A binder for this site on a CopG family transcriptional regulator had to cover exposed hydrophobic side chains on helices while accommodating the many acidic groups around them.

Target sequence: MSSSPPDTETYEVTLSRDERWVVHHVLATRLDEALDADERPPEWVLEAIDTLETDGNTDRLTATQADHIYDALAAYVDREETPVRDVDHGTAALEQLEDGRNAQA

Starting nanobody: QVQLQESGGGLVQAGGSLRLSCAASGSISRNNLMGWYRQAPGKEREFVAAILGDIVLTYRDSVKGRFTISRDNAKNTVYLQMNSLKPEDTAVYYCAAIVKQGGSFRDYWGQGTQVTVSS

In silico complex, binder last:
Amino acid sequence: MSSSPPDTETYEVTLSRDERWVVHHVLATRLDEALDADERPPEWVLEAIDTLETDGNTDRLTATQADHIYDALAAYVDREETPVRDVDHGTAALEQLEDGRNAQA
Amino acid sequence: QVQLQESGGGLVQAGGSLRLSCAASGSISRNNLMGWYRQAPGKEREFVAAILGDIVLTYRDSVKGRFTISRDNAKNTVYLQMNSLKPEDTAVYYCAAIVKQGGSFRDYWGQGTQVTVSS
């Protein structure tokens, strides 16, 4: 039956303080955009922020969470107006998200 | 259940200040999003300011520099300091929260407090 998907697997992603800051900034921007449009923030954004606000540099993410964060972060890094510091740390975070998935495999 | 109770509204002359409070009661996780909305007569409710935990997220453009949102986690209370008030700020101000409960996010609203700014 199509109603019984695999259990949601998690894997560890380690982000430095600066990498975590850029990811948090991207998530906060998504919240900000929804609020400015007088809309409820997307559930995945709320969940991602909740996950990332644990102490420490290592987080456990589902593939779905990681894909959402990756896509939002990649779009941010690719923008022409993004500060170079954020491009550098954001690119490093994208690599950590990919490395976490590869290590799980 | 979370209950939100606003206070601090009233009548003030243009250029004056008011401080709104929103006390949250009940079981609250640390990762709640709280904010202020307002609704003037005949208009749609609009966002004013939001805070997630201790981090100020954003303000509506028309209030930037005049309004400050802050939070006292020990009291589970969010504040809106409103300075340099204008007649255009006249509205019912609502406190709102999105709180994680039982693995999902639930929305809560206060009953509102009237702010009236006279010319």
């Amino acid at each position: 039956m199509s109603s019984s998907p695999p259990d949601t697997e998690t894997y560890e992603v380690t982000l430095s303080r600066d990498e975590r800051w850029v990811v948090h900034h991207v998530l906060a921007t998504r919240l900000d955009e929804a609020l400015d449009a007088d809309e409820r923030p997307p559930e995945w954004v709320l969940e991602a922020i909740d996950t990332l606000e644990t102490d420490g540099n290592t987080d456990r993410l589902t593939a779905t969470q990681a894909d959402h964060i990756y896509d939002a972060l990649a779009a941010y890094v690719d923008r022409e107006e993004t500060p170079v510091r954020d491009v550098d740390h954001g690119t490093a975070a994208l690599e950590q998200l990919e490395d976490g998935r590869n290590a799980q495999a | 259940q979370v209950q939100l109770q606003e206070s601090g509204g009233g009548l003030v002359q243009a250029g004056g200040s008011l401080r709104l409070s929103c006390a949250a009661s009940g079981s609250i996780s640390r990762n709640n999003l709280m904010g202020w909305y307002r609704q003037a007569p005949g208009k749609e409710r609009e966002f004013v300011a939001a805070i997630l935990g201790d981090i100020v997220l954003t303000y509506r453009d028309s209030v930037k520099g005049r309004f400050t949102i802050s939070r006292d986690n020990a009291k589970n209370t969010v504040y809106l300091q409103m300075n340099s008030l204008k007649p255009e700020d006249t509205a019912v101000y609502y406190c709102a929260a999105i709180v994680k409960q039982g693995g999902s996010f639930r929305d809560y609203w206060g009953q509102g407090t009237q702010v009236t700014v006279s010319s």

Residues are numbered sequentially along each chain, not by an antibody scheme. All structures and effects on binding were computed, not measured. Each trial altered the template, meaning the best design up to that point.

## Trial 1: positions 58 and 100

With p.Thr58Gly + p.Lys100Tyr, predicted affinity decreased sharply. In CDR2, Thr58 had hydrogen-bonded to target Asp32, while Lys100 in CDR3 had formed a salt bridge with target Asp50. The variant could not be placed reliably, perhaps because both carboxylates lost a partner.

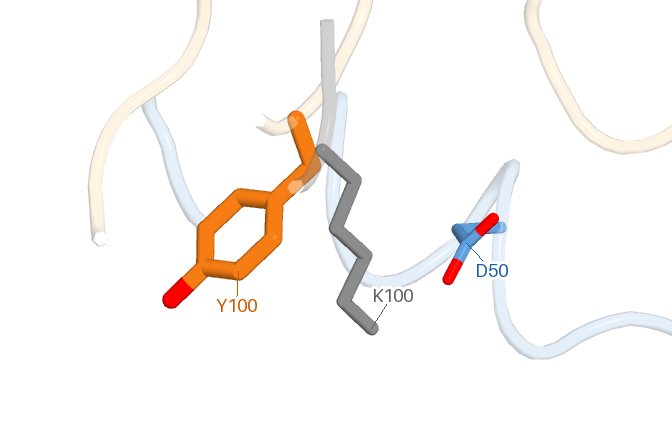
p.Lys100Tyr beside target Asp50, with the old side chain gray, the new one orange and the target blue. These views use one predicted model apiece and draw its polar contacts as dashes; only those that persist from model to model count as bonds in the text.

## Trial 2: positions 52, 58 and 107

The combination p.Leu52Asp + p.Thr58Lys + p.Asp107Ser ranked far lower. Leu52 had rested against target Ile49, Thr58 had bonded to target Asp32, and Asp107 had paired with target Arg40. No dependable complex emerged; putting a charge at a hydrophobic contact was one possible cause.

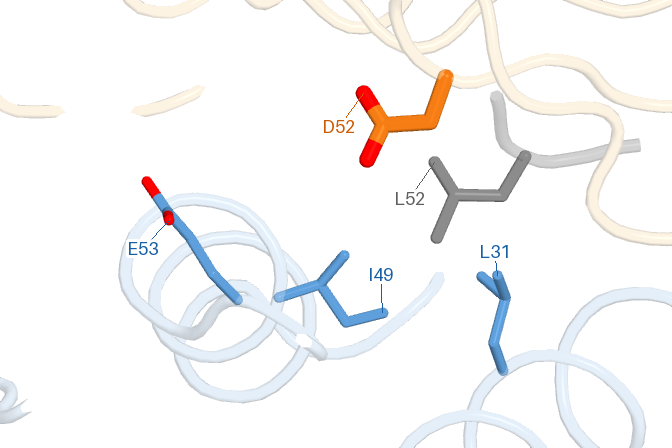
p.Leu52Asp with target Leu31, Ile49 and Glu53.

## Trial 3: positions 33 and 105

Predicted binding was greatly reduced by p.Leu33His + p.Phe105Met. Leu33 had grazed target Pro41 and Leu46, and Phe105 had lain across target Glu43, Leu46 and Glu47. Added polarity or the missing ring may have spoiled that fit, but the new arrangement was uncertain.

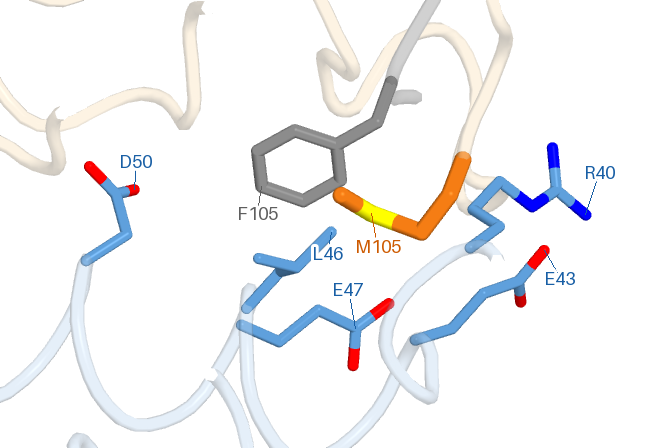
p.Phe105Met with target Glu43, Leu46 and Glu47.

## Trial 4: positions 55, 105 and 107

After p.Ile55Ser + p.Phe105Trp + p.Asp107Ala, the design ranked far lower and had no convincing placement. The changes shortened a side chain near target His24, enlarged the ring over target Leu46 and removed the salt bridge to target Arg40. Their effects could not be separated.

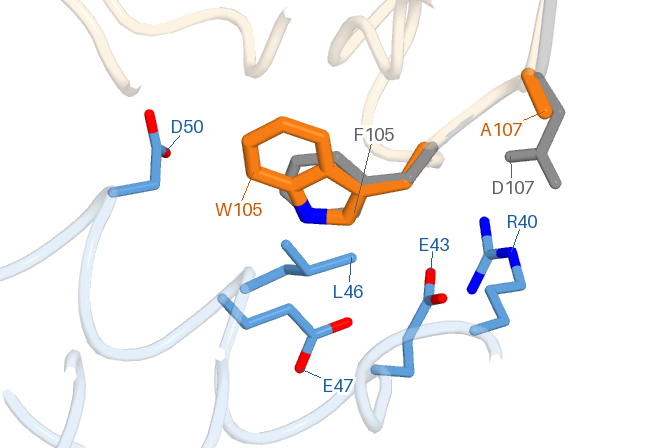
p.Phe105Trp + p.Asp107Ala, overlaid on the template's pose, with target Arg40 and Leu46.

## Trial 5: positions 31 and 104

The pair p.Asn31Asp + p.Ser104Thr left predicted binding essentially unchanged and was not kept. Binder residue 31 traded a hydrogen bond to target Asp50 for a like charge near target Glu53, and residue 104 lost a faint contact with target Glu43. The contacts did not explain this tolerance.

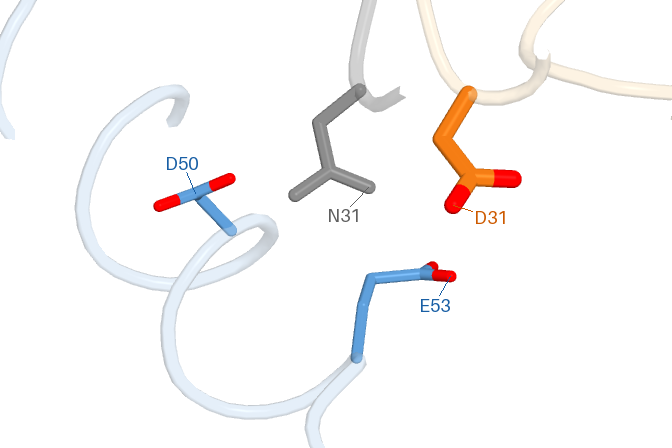
p.Asn31Asp with target Asp50 and Glu53.

## Trial 6: positions 30 and 107

A large decrease in predicted affinity followed p.Arg30Ser + p.Asp107Gln, with no reliable binding mode. Arg30 had only skimmed target Glu53, so the likelier cause was loss of the charge pairing between Asp107 and target Arg40, which neutral glutamine cannot reproduce.

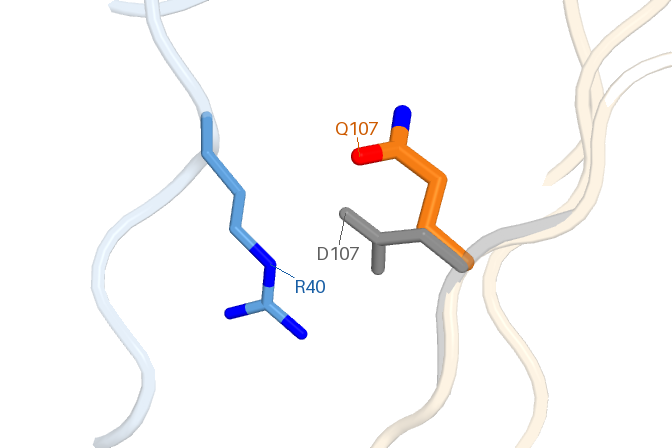
p.Asp107Gln, overlaid on the template's pose, with target Arg40.

## Trial 7: positions 105 and 107

The variant p.Phe105His + p.Asp107Tyr ranked lower. The ring that had covered target Leu46 became smaller and more polar, and the carboxylate facing target Arg40 disappeared. Either could have mattered, though the modelled complex was too uncertain to tell.

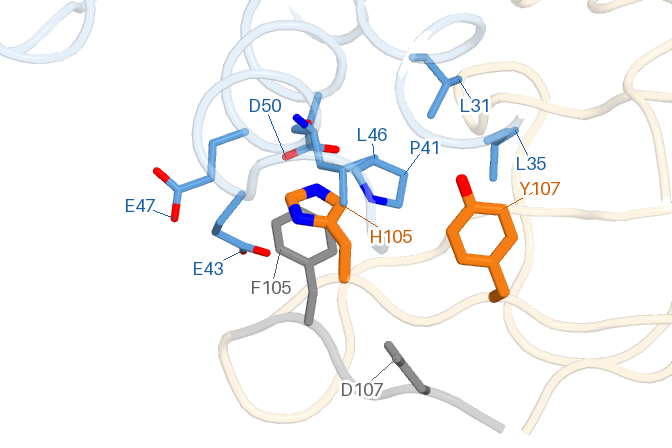
p.Phe105His + p.Asp107Tyr with target Pro41, Glu43, Leu46 and Glu47.

## Trial 8: positions 29 and 55

With p.Ser29Arg + p.Ile55Asn, predicted affinity increased, and this variant became the template. Binder residue 29 had no stable contact before or after, and residue 55 shifted its light touch from target His24 to Glu53. Phe105 lost a backbone hydrogen bond to target Arg40. These contacts offered little explanation, although extra positive charge may have suited the acidic surface.

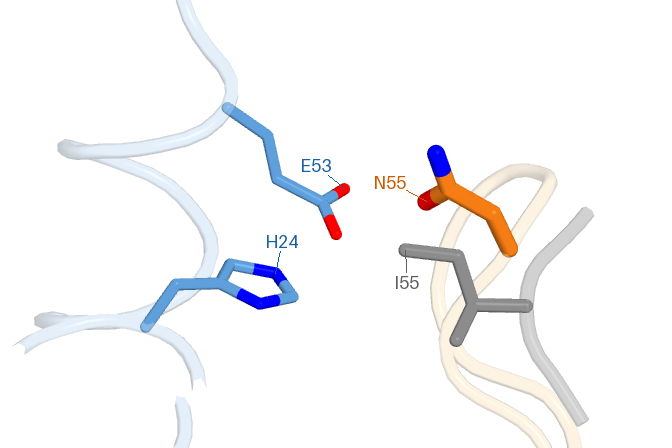
p.Ile55Asn with target His24 and Glu53.

## Trial 9: positions 33, 52 and 58

Predicted binding was reduced by p.Leu33Trp + p.Leu52Phe + p.Thr58Tyr. Each aromatic reached further: Trp33 added target Leu35 and Pro41, Phe52 added target Leu46 and Asp50, and Tyr58 added target Leu35. However, the hydrogen bond from Thr58 to target Asp32 vanished, which may have outweighed the extra packing.

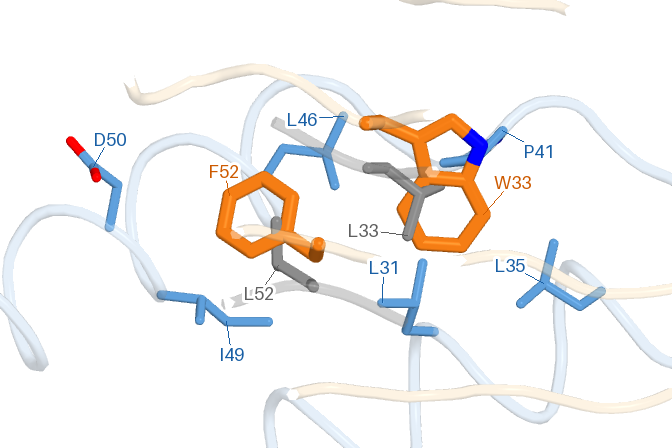
p.Leu33Trp + p.Leu52Phe with target Leu31, Leu35, Leu46 and Ile49.

## Trial 10: positions 50 and 98

The design carrying p.Ala50Leu + p.Ile98Pro ranked far lower and could not be positioned with confidence. Ala50 had just reached target Leu35, and Ile98 had covered target Pro41 and Leu46. Leucine may have crowded the interface, or proline may have distorted the CDR3 backbone.

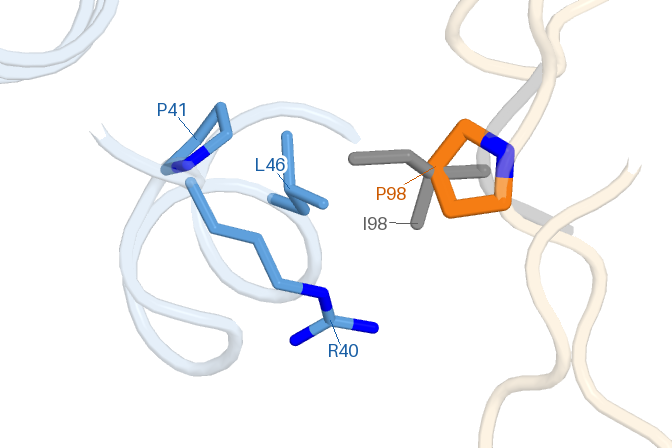
p.Ile98Pro, overlaid on the template's pose, with target Arg40, Pro41 and Leu46.

## Trial 11: positions 56 and 105

Predicted affinity decreased steeply with p.Val56Phe + p.Phe105Leu. Val56 had sat loosely among target His24, Ala28, Leu31, Ile49 and Glu53, where phenylalanine was possibly too bulky. Leu105 lacked the flat ring that had covered target Leu46. Without a trustworthy complex, both explanations remained tentative.

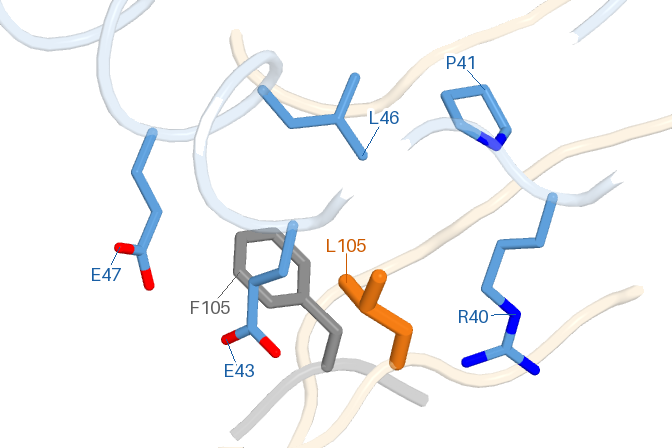
p.Phe105Leu with target Glu43, Leu46 and Glu47.

## Trial 12: positions 52, 56 and 105

Together, p.Leu52Ile + p.Val56Ile + p.Phe105Trp improved predicted binding and were carried forward. Ile52 added target Leu31 to its contact with Ile49, and Ile56 settled more closely against target His24 and Ile49. Trp105 preserved the earlier ring's packing, regained the backbone bond to target Arg40 and hydrogen-bonded to target Glu47, as an indole can and a phenyl cannot.

Elsewhere, Arg29 gained a salt bridge with target Asp50, while Leu33 loosened from target Leu31 and Leu46. In hindsight, tryptophan alone probably did not explain trial 4.

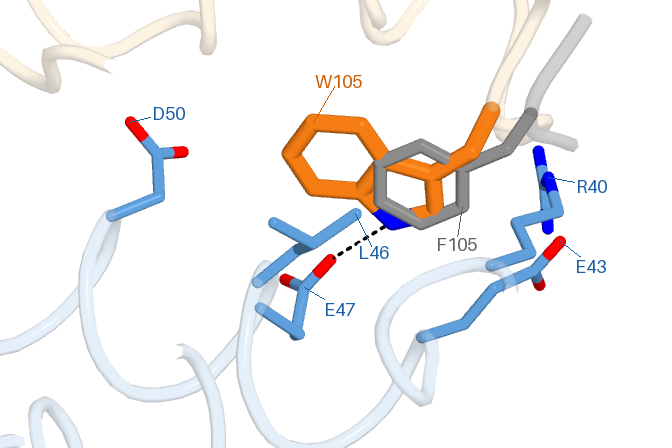
p.Phe105Trp with target Arg40, Glu43, Leu46 and Glu47.

## Trial 13: positions 32 and 57

The variant p.Asn32Asp + p.Leu57Ile ranked higher and became the template. Neither binder position made a lasting target contact before or after. The effect may have come through loop shape, since binder Asn31 gained a hydrogen bond to the backbone of target Asp50, and Lys100 gained a salt bridge with that same residue.

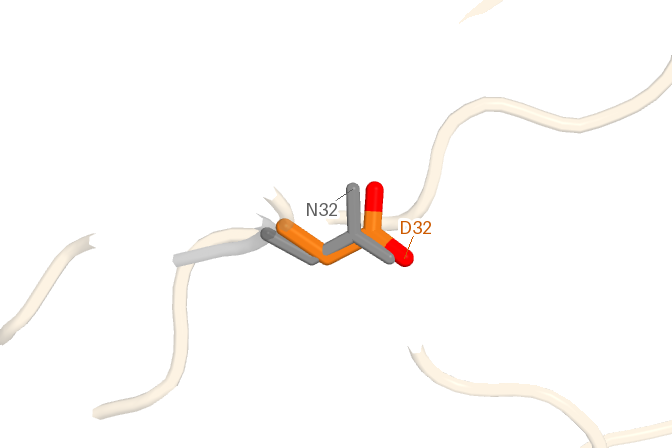
p.Asn32Asp, with no target residue near enough to draw.

## Trial 14: positions 29 and 33

Introducing p.Arg29Gly + p.Leu33Ile greatly reduced predicted binding. Ile33 sat more firmly against target Leu46 than leucine had, but Gly29 lost the salt bridge to target Asp50. The missing charge, or glycine's flexibility in CDR1, was a plausible cause.

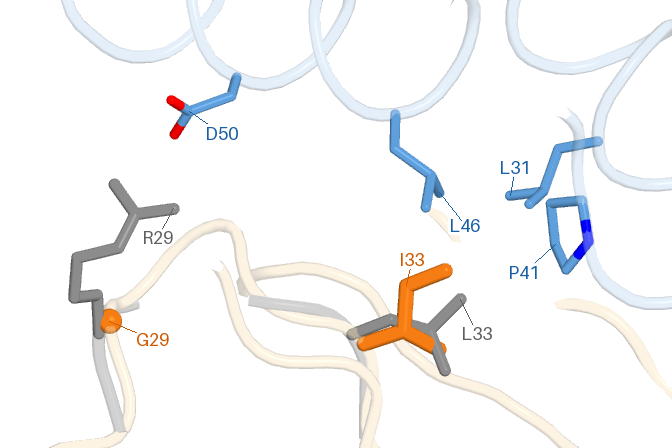
p.Arg29Gly + p.Leu33Ile with target Leu46 and Asp50.

## Trial 15: positions 30, 100 and 106

Predicted binding was about unchanged by p.Arg30Ser + p.Lys100Leu + p.Arg106Tyr, so the template stayed. Binder residue 30 still lacked a steady partner, and residue 106 still only brushed target Arg40. Leu100 gave up salt bridges to target Glu47 and Asp50, suggesting that these were dispensable or offset by new packing between Ile98 and target Leu46.

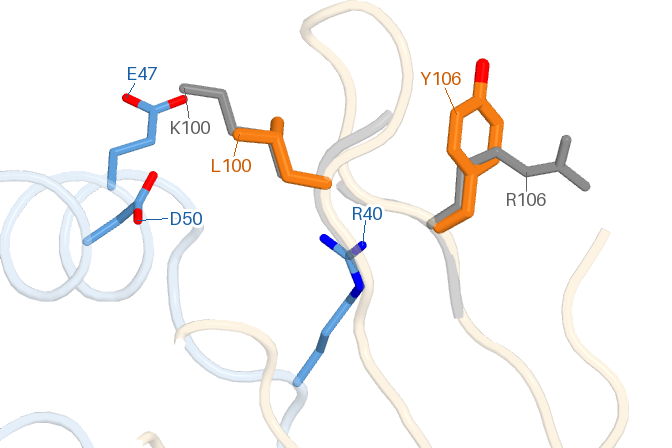
p.Lys100Leu + p.Arg106Tyr with target Arg40, Glu47 and Asp50.

## Trial 16: positions 56 and 59

The pair p.Ile56Val + p.Tyr59Glu ranked about level and was not adopted. Valine maintained the contact with target Ile49, and binder residue 59 stayed at the fringe of target Asp32 and Asp36. Isoleucine's extra carbon therefore seemed to contribute little.

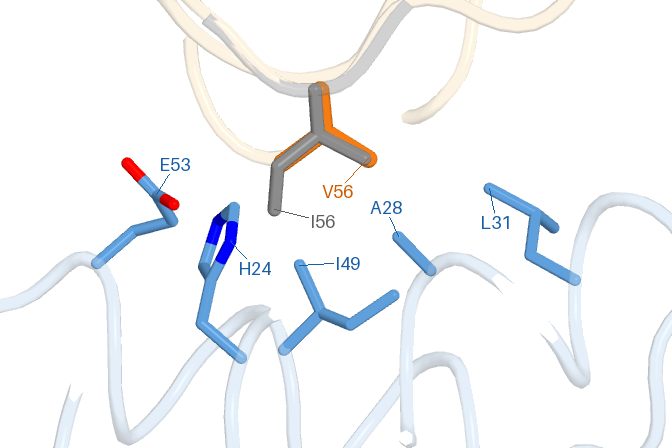
p.Ile56Val with target His24, Leu31 and Ile49.

## Trial 17: positions 29 and 105

With p.Arg29Ser + p.Trp105Phe, both returns to starting residues, predicted affinity decreased. Ser29 lost the salt bridge to target Asp50, and Phe105 lost both the hydrogen bond to target Glu47 and the packing against target Asp50. Binder Asn31 also released the Asp50 backbone. This suggested a role for arginine, tryptophan or both.

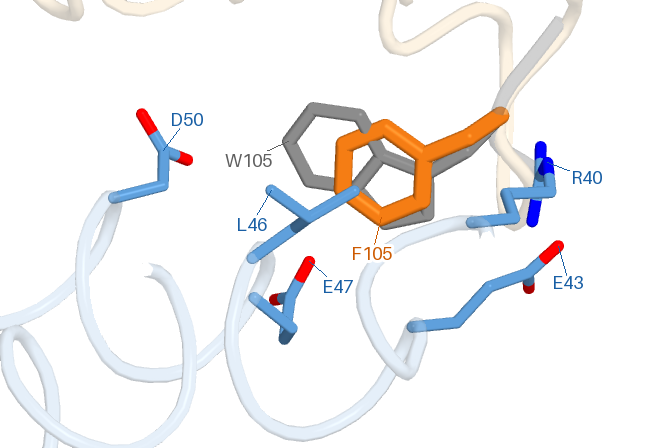
p.Trp105Phe with target Leu46, Glu47 and Asp50.

## Trial 18: positions 33 and 52

After p.Leu33Trp + p.Ile52Met, predicted binding was roughly unchanged, and the template was retained. Where leucine had made only glancing contacts, Trp33 covered target Leu31, Leu35, Pro41 and Leu46. Met52 reached target Leu46 as well as Ile49. Binder Asn31 lost contacts with target Asp50, possibly cancelling these gains.

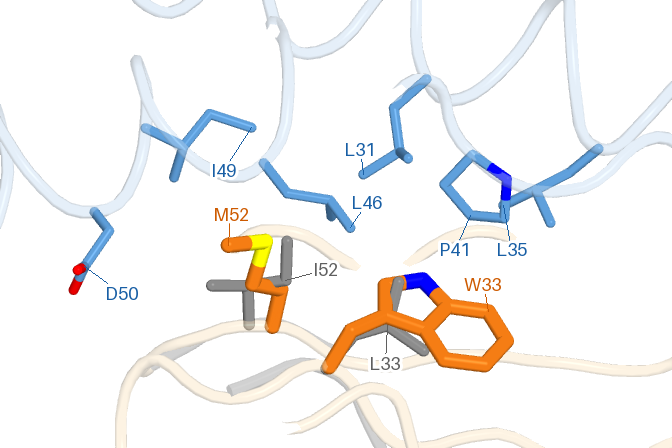
p.Leu33Trp + p.Ile52Met with target Leu31, Leu35, Pro41, Leu46 and Ile49.

## What the predictions favored

The best design came from trial 13 and ranked far higher than the start, with a confidently predicted interface. It carried p.Ser29Arg + p.Asn32Asp + p.Leu52Ile + p.Ile55Asn + p.Val56Ile + p.Leu57Ile + p.Phe105Trp.

Final sequence: QVQLQESGGGLVQAGGSLRLSCAASGSIRRNDLMGWYRQAPGKEREFVAAIIGDNIITYRDSVKGRFTISRDNAKNTVYLQMNSLKPEDTAVYYCAAIVKQGGSWRDYWGQGTQVTVSS

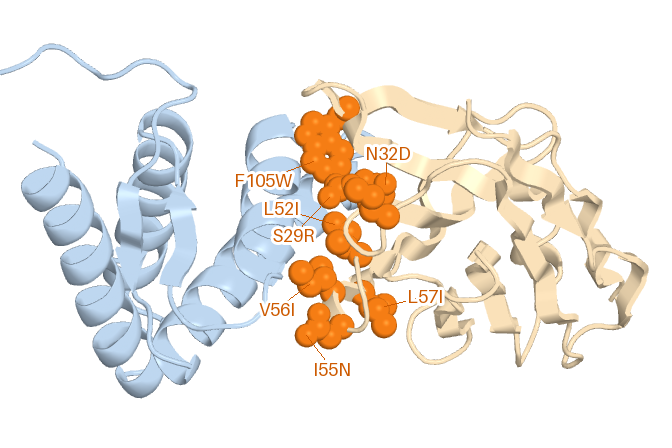
The final complex, with the target pale blue, the binder pale orange and side chains that differ from the start as orange spheres.

The predictions favored a hydrophobic center with a large aromatic at binder position 105, where tryptophan both covered target Leu46 and bonded to Glu47. Medium aliphatic side chains suited binder positions 52 and 56, against target Ile49, and position 98, against target Pro41. Framework Phe47, never varied, covered target Leu35.

Around that center, they favored complementary polar partners: binder Arg29 and Asn31 for target Asp50, Thr58 for target Asp32, and Asp107 for target Arg40. Asn31 and Lys100 could each be replaced without clear cost in one combination.

The changes to avoid were replacing Thr58 or Asp107, removing Arg29, and shrinking residue 105. Every variant that did so ranked lower, although each also carried other changes. Adding bulk at binder positions 33 and 52 widened the contact surface without increasing predicted affinity, so the predictions favored packing that left the surrounding polar pairs intact.